The target is a type II toxin-antitoxin system HicA family toxin from Enterococcus.

Target sequence: MVKNDKLYDKIKRSPNNTSFIDLKKLLEYYGFIVKNRTGGSHYTVTHPKIDFPIKPLAKHSPVKRPYVKDFLNWIDEVKED

Starting nanobody, numbered sequentially along the chain: QVQLQESGGGLVQPGGSLRLSCAASGFISRVKAMGWFRQAPGKEREFVAASRRGRGSTNYADSVKGRFTISTDNAKNTVYLQMNSLNSGDTAVYYCAATPYGSRGGLREGLALYWGQGTQVTVSS

Here is the predicted structure of the unmutated complex.
Amino acid sequence: MVKNDKLYDKIKRSPNNTSFIDLKKLLEYYGFIVKNRTGGSHYTVTHPKIDFPIKPLAKHSPVKRPYVKDFLNWIDEVKED
Amino acid sequence: QVQLQESGGGLVQPGGSLRLSCAASGFISRVKAMGWFRQAPGKEREFVAASRRGRGSTNYADSVKGRFTISTDNAKNTVYLQMNSLNSGDTAVYYCAATPYGSRGGLREGLALYWGQGTQVTVSS
Repeated sequence: MVKNDKLYDKIKRSPNNTSFIDLKKLLEYYGFIVKNRTGGSHYTVTHPKIDFPIKPLAKHSPVKRPYVKDFLNWIDEVKED
Repeated sequence: QVQLQESGGGLVQPGGSLRLSCAASGFISRVKAMGWFRQAPGKEREFVAASRRGRGSTNYADSVKGRFTISTDNAKNTVYLQMNSLNSGDTAVYYCAATPYGSRGGLREGLALYWGQGTQVTVSS
């Protein structure tokens, strides 16, 4: 069992209490690229092999629940590939 | 964005077999899953089978399980439906469908963004 299985499980169990830093760490572990758009508080989340839709991620803790659930779904899709 | 083209439909006797093909073109890196639906005259369109890209699973409607097999050729971006032991209840227009990554739900839930034009399958004695 790898370290980030625990972070995944933590976030999935309690999506209302997810920090930006934890979500970014988890996304990057699964190969997502999380980059700041110039000068703003918003990041873009892309994947080098999969054309996910454009979805900004605000640098805010806690991350809003709908965004946490959407990005967990993206992580699940990458895991199933 | 993604175009789907079906082929292989036709007339077949009960107990016979047909193989449908669906070729995908365009933004194929967006496609998470491909599958088949069918619509008989006067009925609602229904899910038949789906295949998830990569190591993903296959899923079948109960009415076709054991008789139909979905498969893929990734080099050709093509999905196939092998239909065996056909009966009159299988007569329908068969549609290829696809759903993109990042969508809510999947093909079994009837959620598809991309559709083919359909190919007629007729089972008659």

All structures and effects on binding described here were predicted by computer, not measured in a laboratory.

The first mutant of the binder was Arg55Asn/Gly102Arg. In the starting design, which served as the baseline, Arg55 in CDR2 grazed the target's Glu80 and Asp81, while the backbone of Gly102 in CDR3 hydrogen-bonded to the target's Glu77. The predicted effect on affinity was strongly detrimental, and the mutant was dropped. No reliable binding pose emerged. Arginine might seem a good match for a glutamate, but a glycine lying this close may leave no room for a side chain.

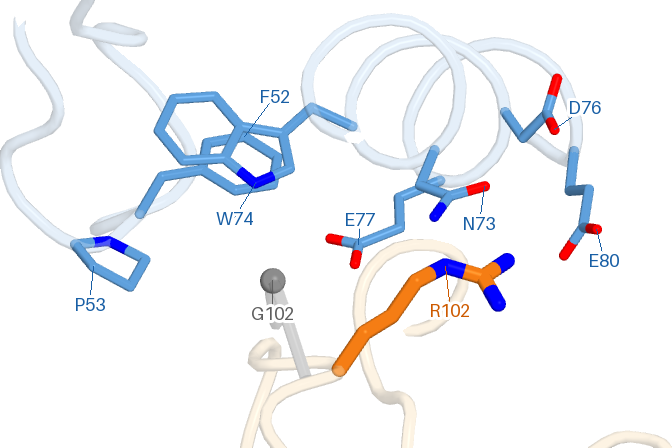
Gly102Arg near the target's Asn73, Trp74 and Glu77, with the old side chain gray, the new one orange and target residues blue. Throughout, dashed lines are the polar contacts of just the one model drawn; the text counts only contacts that most of the models share.

Gly54Ile/Tyr101Phe came next. The binder's Gly54 had only brushed the target's Asp81, whereas Tyr101 packed against the target's Ile50, Phe52, Glu77 and Asp81 and hydrogen-bonded to Asp81. With these mutations in place, the binder was predicted to bind much worse and could not be placed with confidence. Phenylalanine keeps the ring but lacks the hydroxyl, so losing that hydrogen bond was a plausible cause, although Ile54 may have contributed.

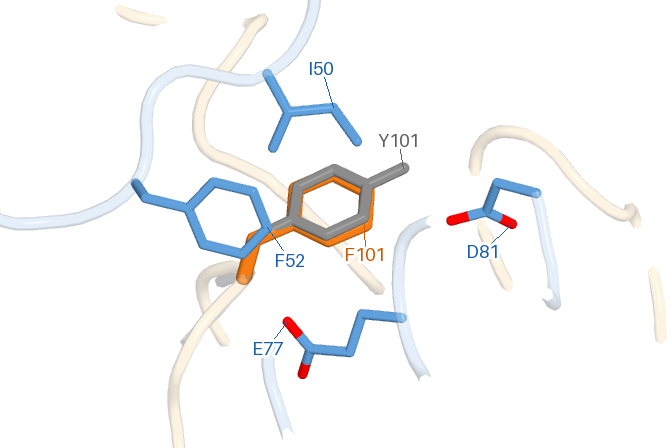
Tyr101Phe with the target's Ile50, Phe52, Glu77 and Asp81.

Arg52Thr/Gly56Pro altered CDR2. Arg52 had formed salt bridges with the target's Glu80 and Asp81 and a hydrogen bond to the backbone of its Glu77; Gly56 just reached Glu80. This variant was expected to fall far short of the baseline in binding, and its pose was uncertain. Threonine is probably too short to span these partners and carries no charge, while proline may have constrained the loop.

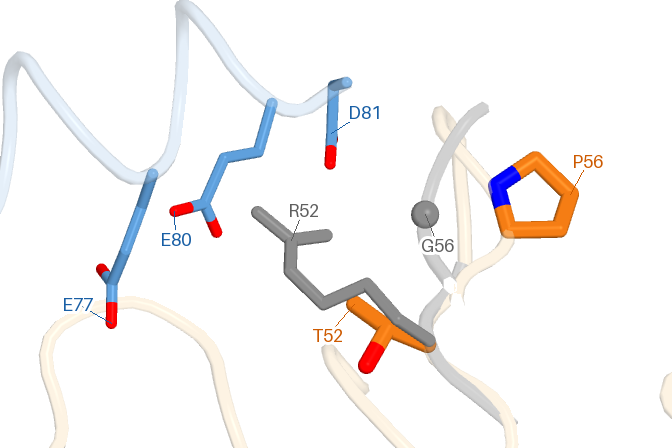
Arg52Thr/Gly56Pro laid onto the baseline pose, beside the target's Glu77, Glu80 and Asp81.

Tyr101Asn/Ser103Gln replaced the binder's tyrosine, which lay against the target's Ile50 and Phe52, and a serine that lightly touched the target's Asn73 and Glu77. Predicted binding was greatly diminished, with no dependable pose. Asparagine can form hydrogen bonds, but it likely lacked the reach and broad surface of the ring.

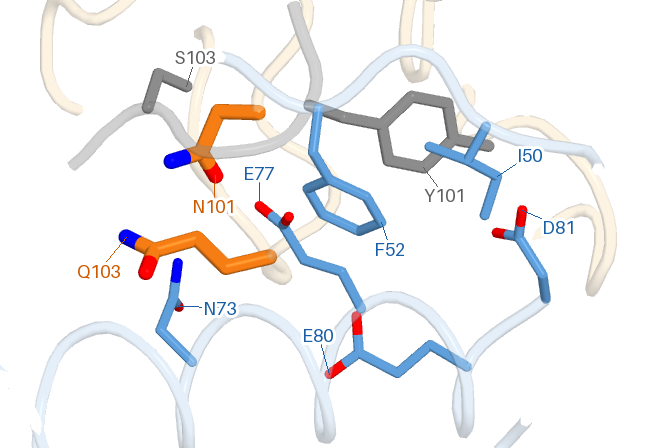
Tyr101Asn/Ser103Gln overlaid on the baseline pose, with the target's Ile50, Phe52, Asn73, Glu77 and Asp81.

Gly102Lys/Arg104Asn changed the CDR3 glycine bonded to the target's Glu77 and an arginine in marginal contact with the target's Asp70. Binding suffered badly in the prediction, and no convincing complex formed. A second long, positive residue at 102 may again have crowded the target's helix, though a charge was also lost at 104.

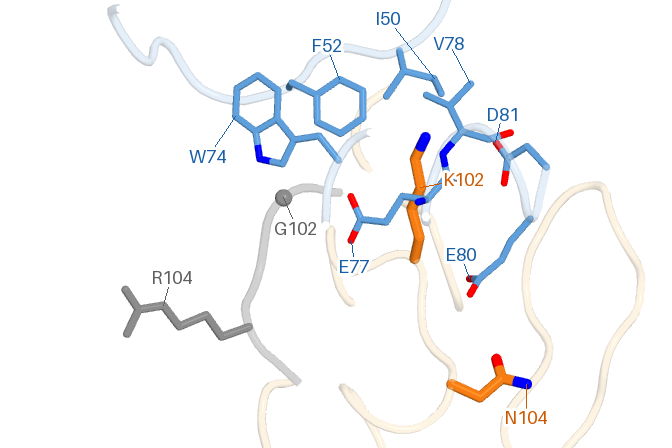
Gly102Lys/Arg104Asn superimposed on the baseline pose, near the target's Phe52, Trp74 and Glu77.

Ser29Asn/Gly102Leu paired a change to the CDR1 serine, which hydrogen-bonded to the target's Asp51, with another at the glycine beside the target's Glu77. Modelled binding afterward was sharply reduced, and the binder had no trustworthy placement. Leucine is uncharged, suggesting that the difficulty at 102 was bulk or the loss of glycine's backbone freedom.

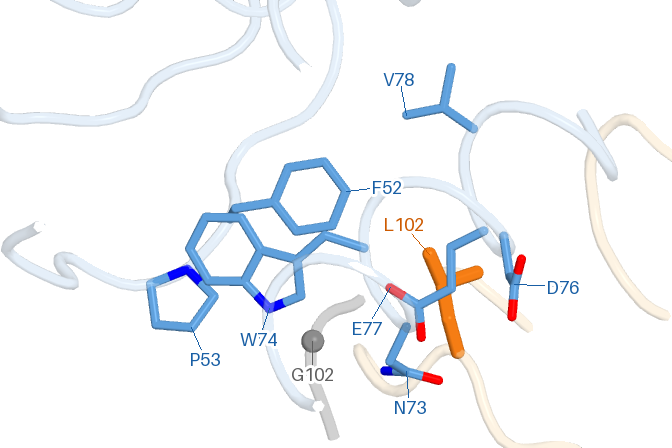
Gly102Leu laid onto the baseline pose, among the target's Phe52, Asn73, Trp74 and Glu77.

Arg52Tyr/Arg104Tyr exchanged two binder arginines, one bridging the target's Glu80 and Asp81 and the other skimming its Asp70. The computed effect on affinity was severely detrimental, leaving the pose unresolved. Tyrosine is large and can donate a hydrogen bond, but it probably could not replace positive charge against such an acidic surface.

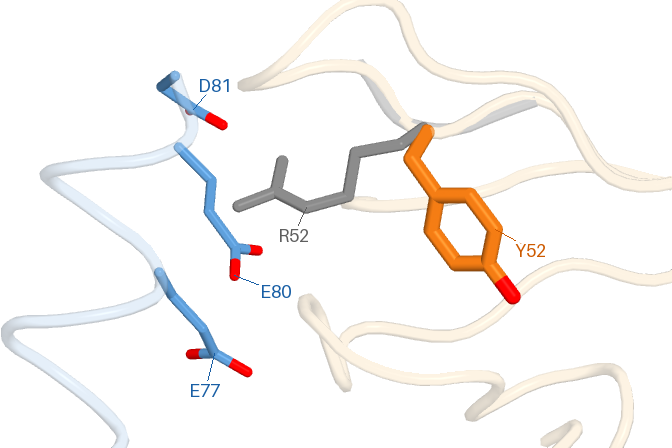
Arg52Tyr overlaid on the baseline pose, facing the target's Glu77, Glu80 and Asp81.

In Lys32Ile/Ser103Val, the binder gave up a CDR1 lysine that rested against the target's Glu77 and formed a salt bridge with it, along with the serine near the target's Asn73 and Glu77. It was predicted to bind far worse, without a credible pose. Two hydrophobic side chains likely left the glutamate short of polar partners.

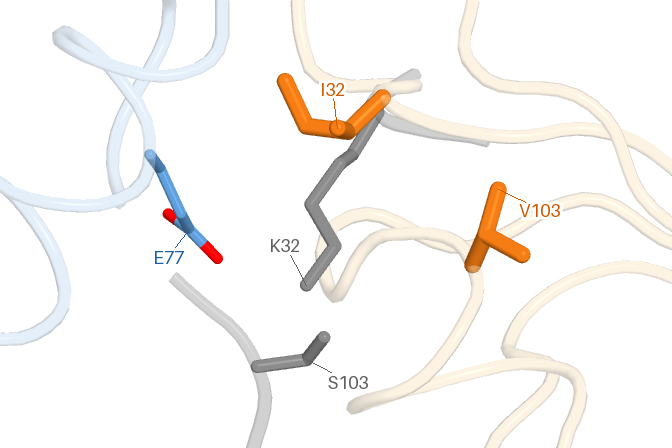
Lys32Ile/Ser103Val superimposed on the baseline pose, around the target's Glu77.

Ser29Arg/Gly102Glu revisited the binder residues that hydrogen-bonded to the target's Asp51 and Glu77, respectively. Given these mutations, binding was expected to fall well below the baseline. No pose was well supported. Positive, neutral and negative replacements at 102 had now fared alike, which pointed to a need for glycine itself, though each came with a second mutation.

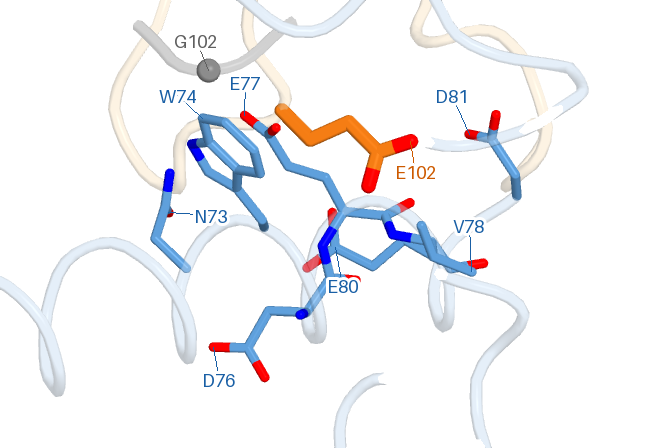
Gly102Glu laid onto the baseline pose, near the target's Asn73, Trp74, Asp76 and Glu77.

Arg30Ser/Tyr101Phe changed a binder arginine at the edge of the target's Asp51 and the tyrosine bonded to the target's Asp81. This mutant's predicted binding was heavily diminished, and its placement was unreliable. Phe101 had now given the same result with two different companions, strengthening the inference that the hydroxyl mattered.

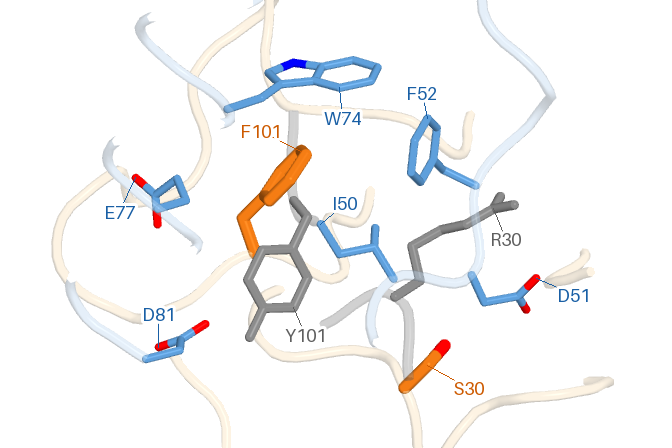
Arg30Ser/Tyr101Phe with the target's Ile50, Asp51, Phe52 and Asp81.

Ser29Pro/Arg52Lys replaced the binder's serine at the target's Asp51 and its arginine at the target's Glu77, Glu80 and Asp81. Modelled binding suffered greatly, and no clear pose was found. Lysine keeps the charge but may not engage several partners as arginine's forked tip can. Proline, which has neither a hydroxyl nor a backbone NH, could equally have been responsible.

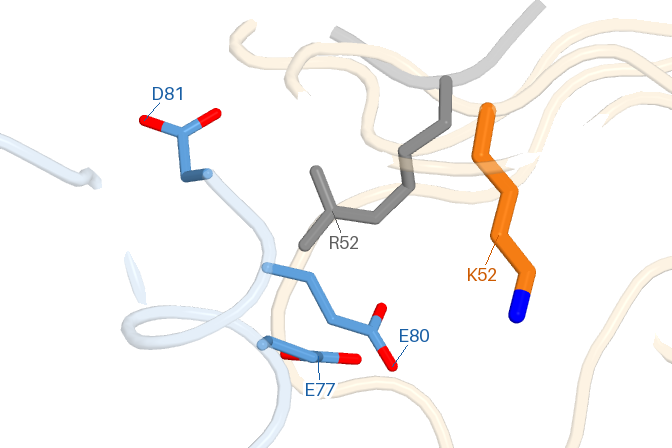
Arg52Lys beside the target's Glu77, Glu80 and Asp81.

Gly54Leu/Arg55Asn altered two CDR2 neighbors, the glycine faintly touching the target's Asp81 and the arginine faintly touching its Glu80 and Asp81. Predicted binding improved, and this mutant became the baseline. Leu54 now packed against Asp81, and Asn55 hydrogen-bonded to the backbone of Glu80. Turning glancing contacts into closer ones probably explained the gain, although the two mutations could not be credited separately. Since Asn55 was tolerated here, Gly102Arg looked the likelier cause of the first mutant's result.

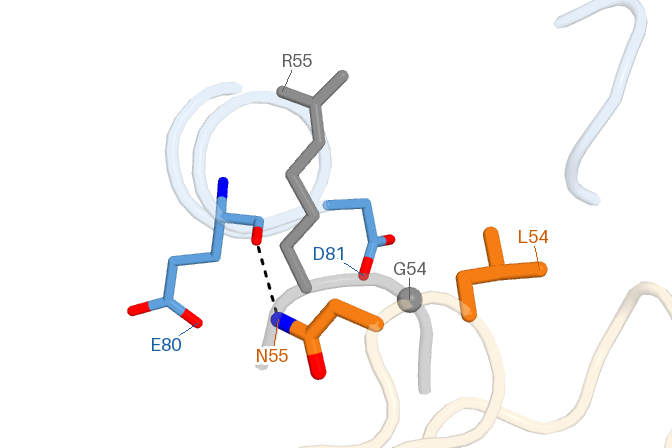
Gly54Leu/Arg55Asn next to the target's Glu80 and Asp81.

Ser29Leu/Arg52Tyr was built on that baseline. There the binder's Ser29 lay against the target's Asp51 and hydrogen-bonded to it, including backbone to backbone, and Arg52 retained its bonds to the target's Glu77, Glu80 and Asp81. The expected effect on affinity was very detrimental, with no secure pose. Losing the serine hydroxyl and the salt bridges together likely weakened two separate attachment points.

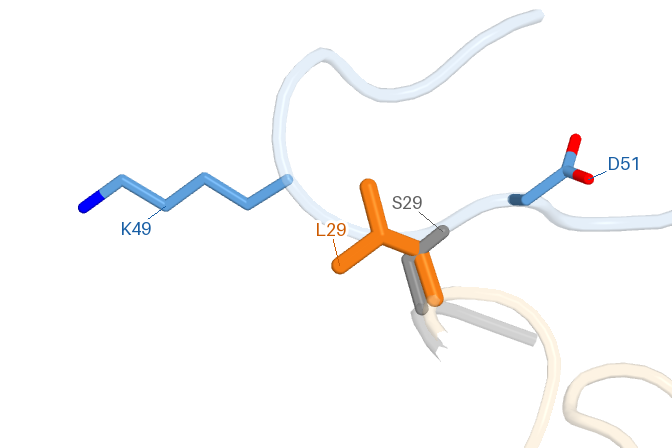
Ser29Leu near the target's Lys49 and Asp51.

Leu54Arg/Gly102Arg replaced the binder's leucine resting on the target's Asp81 and the glycine bonded to the target's Glu77. With both arginines in place, the binder was predicted to bind much more weakly and lacked a reliable pose. Extra positive charge evidently did not make up for losing Gly102, though the effect of Arg54 alone remained unknown.

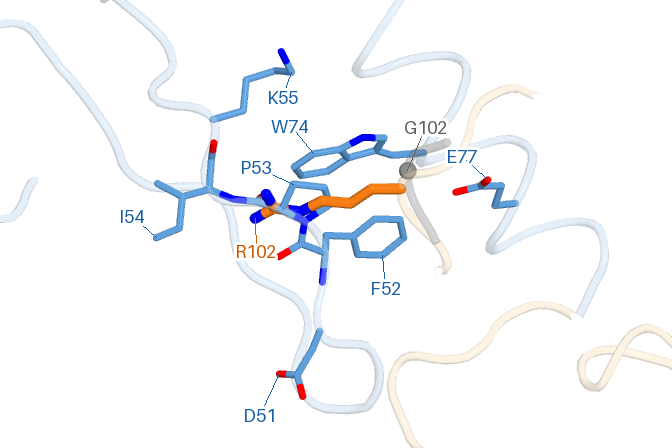
Gly102Arg overlaid on the baseline pose, near the target's Phe52, Pro53, Trp74 and Glu77.

Arg52Ser/Ser103Thr changed the binder's arginine paired with the target's Glu80 and Asp81 and the serine that brushed the target's Asn73 and Glu77. The variant was expected to trail the baseline by a wide margin, and it could not be positioned confidently. Serine at 52 offers neither reach nor charge, making it a likelier cause than the added methyl group at 103.

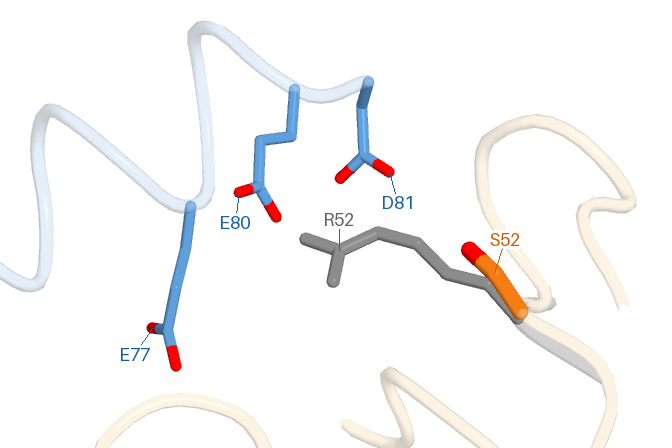
Arg52Ser superimposed on the baseline pose, with the target's Glu77, Glu80 and Asp81.

In Arg30Lys/Tyr101Glu, the binder's original arginine had grazed the target's Asp51, and its tyrosine had lain against the target's Ile50, Phe52 and Glu77 while bonding to Asp81. Computed binding was drastically diminished, with no convincing pose. Glutamate at 101 removed the ring and probably set a negative charge against two acidic target residues.

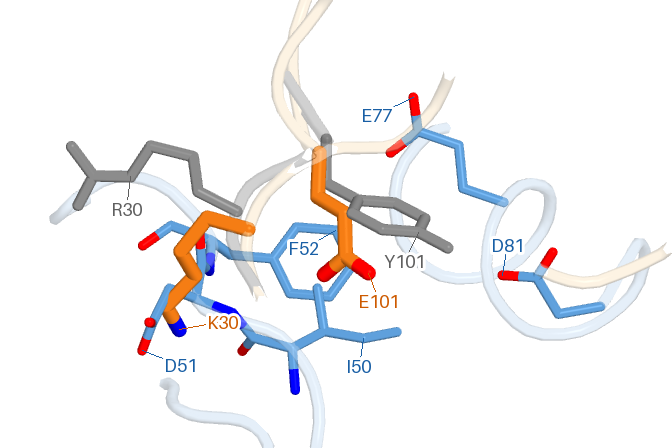
Arg30Lys/Tyr101Glu laid onto the baseline pose, with the target's Ile50, Asp51, Phe52, Glu77 and Asp81.

Tyr101Thr/Arg104Ala replaced that same tyrosine and the binder's Arg104, which in this baseline formed a salt bridge with the target's Asp70. Binding suffered severely in the prediction, and the pose was indeterminate. Threonine has a hydroxyl but likely could not carry it as far as the target's Asp81, and alanine cannot form a salt bridge.

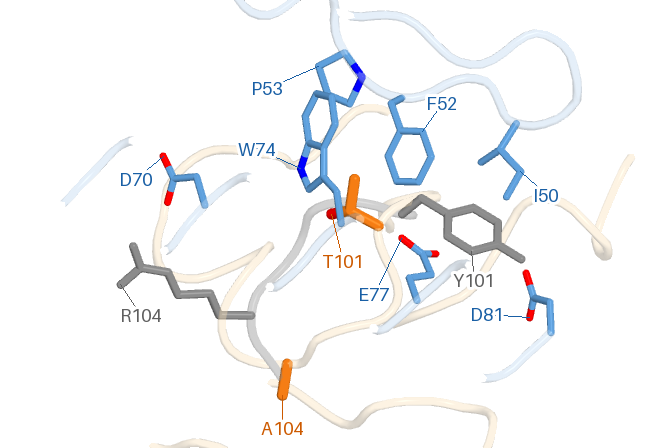
Tyr101Thr/Arg104Ala with the target's Ile50, Phe52, Asp70 and Asp81.

Lys32Tyr/Ser103His changed the binder's lysine paired with the target's Glu77 and the serine lightly contacting the target's Asn73 and Glu77. Predicted binding was reduced, and the baseline was kept. Tyr32 still packed against Glu77 and hydrogen-bonded to the target's Glu80, but the salt bridge was gone. His103 only grazed Glu77, and the binder's Ser29 lost a hydrogen bond to the target's Asp51. The new neutral bond apparently did not cover these losses.

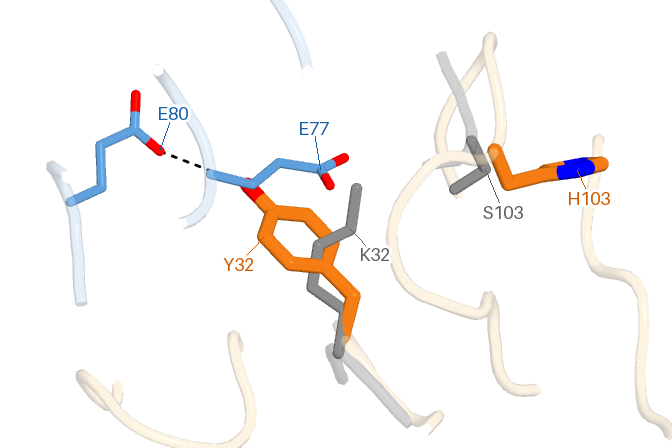
Lys32Tyr/Ser103His beside the target's Glu77 and Glu80.

Arg30Lys/Ser103Thr altered two binder residues with only light contacts, the arginine with the target's Asp51 and the serine with its Asn73 and Glu77. The predicted effect on affinity was beneficial, and both mutations were kept. Lys30 remained peripheral, while Thr103 made backbone hydrogen bonds to Asn73 and Glu77. Elsewhere, the binder's Leu54 gained packing against the target's Ile50, and Asn55 against its Asp81. Threonine may have settled CDR3 against the helix, though its share was not isolated. Both mutations had appeared in much poorer mutants, which suggested that Arg52Ser and Tyr101Glu had caused those losses.

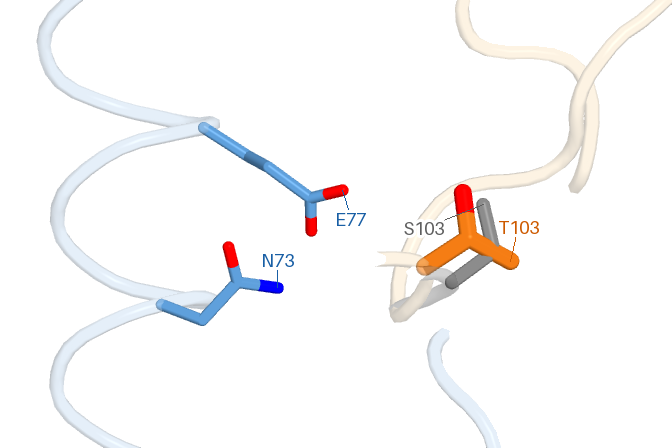
Ser103Thr with the target's Asn73 and Glu77.

That mutant was the best design overall, carrying Arg30Lys/Gly54Leu/Arg55Asn/Ser103Thr. It was predicted to bind far better than the starting nanobody, with moderate confidence in the modelled interface.

Final sequence: QVQLQESGGGLVQPGGSLRLSCAASGFISKVKAMGWFRQAPGKEREFVAASRRLNGSTNYADSVKGRFTISTDNAKNTVYLQMNSLNSGDTAVYYCAATPYGTRGGLREGLALYWGQGTQVTVSS

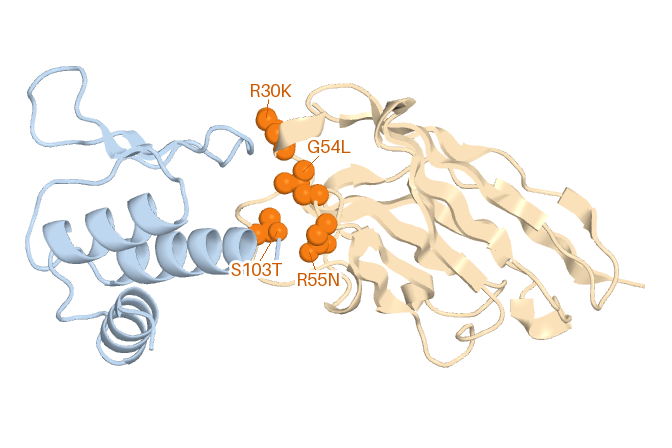
The final complex, with the target pale blue, the binder pale orange and side chains that differ from the start as orange spheres.

The predictions favor a binder that meets the target's acidic Glu77, Glu80 and Asp81 with precisely placed partners: Lys32 for Glu77, and Arg52 for all three. At binder position 101 they favor tyrosine, whose ring covers the target's Ile50 and Phe52 while its hydroxyl reaches Asp81, and at 102 they favor glycine. On the flanks, the binder's small, polar Ser29 holds the target's Asp51, and Arg104 pairs with the target's Asp70 and bonds to the backbone of Lys69, despite that residue's like charge.

The predicted gains came at positions that had made only light contact. They favor leucine at 54 for packing, and compact polar residues, asparagine at 55 and threonine at 103, with lysine accepted at 30. They argue against adding a side chain at 102, removing the ring or hydroxyl at 101, replacing Arg52 or Lys32, or adding positive charge without room for it. Because every mutant carried two mutations, these preferences remain inferences from recurring patterns.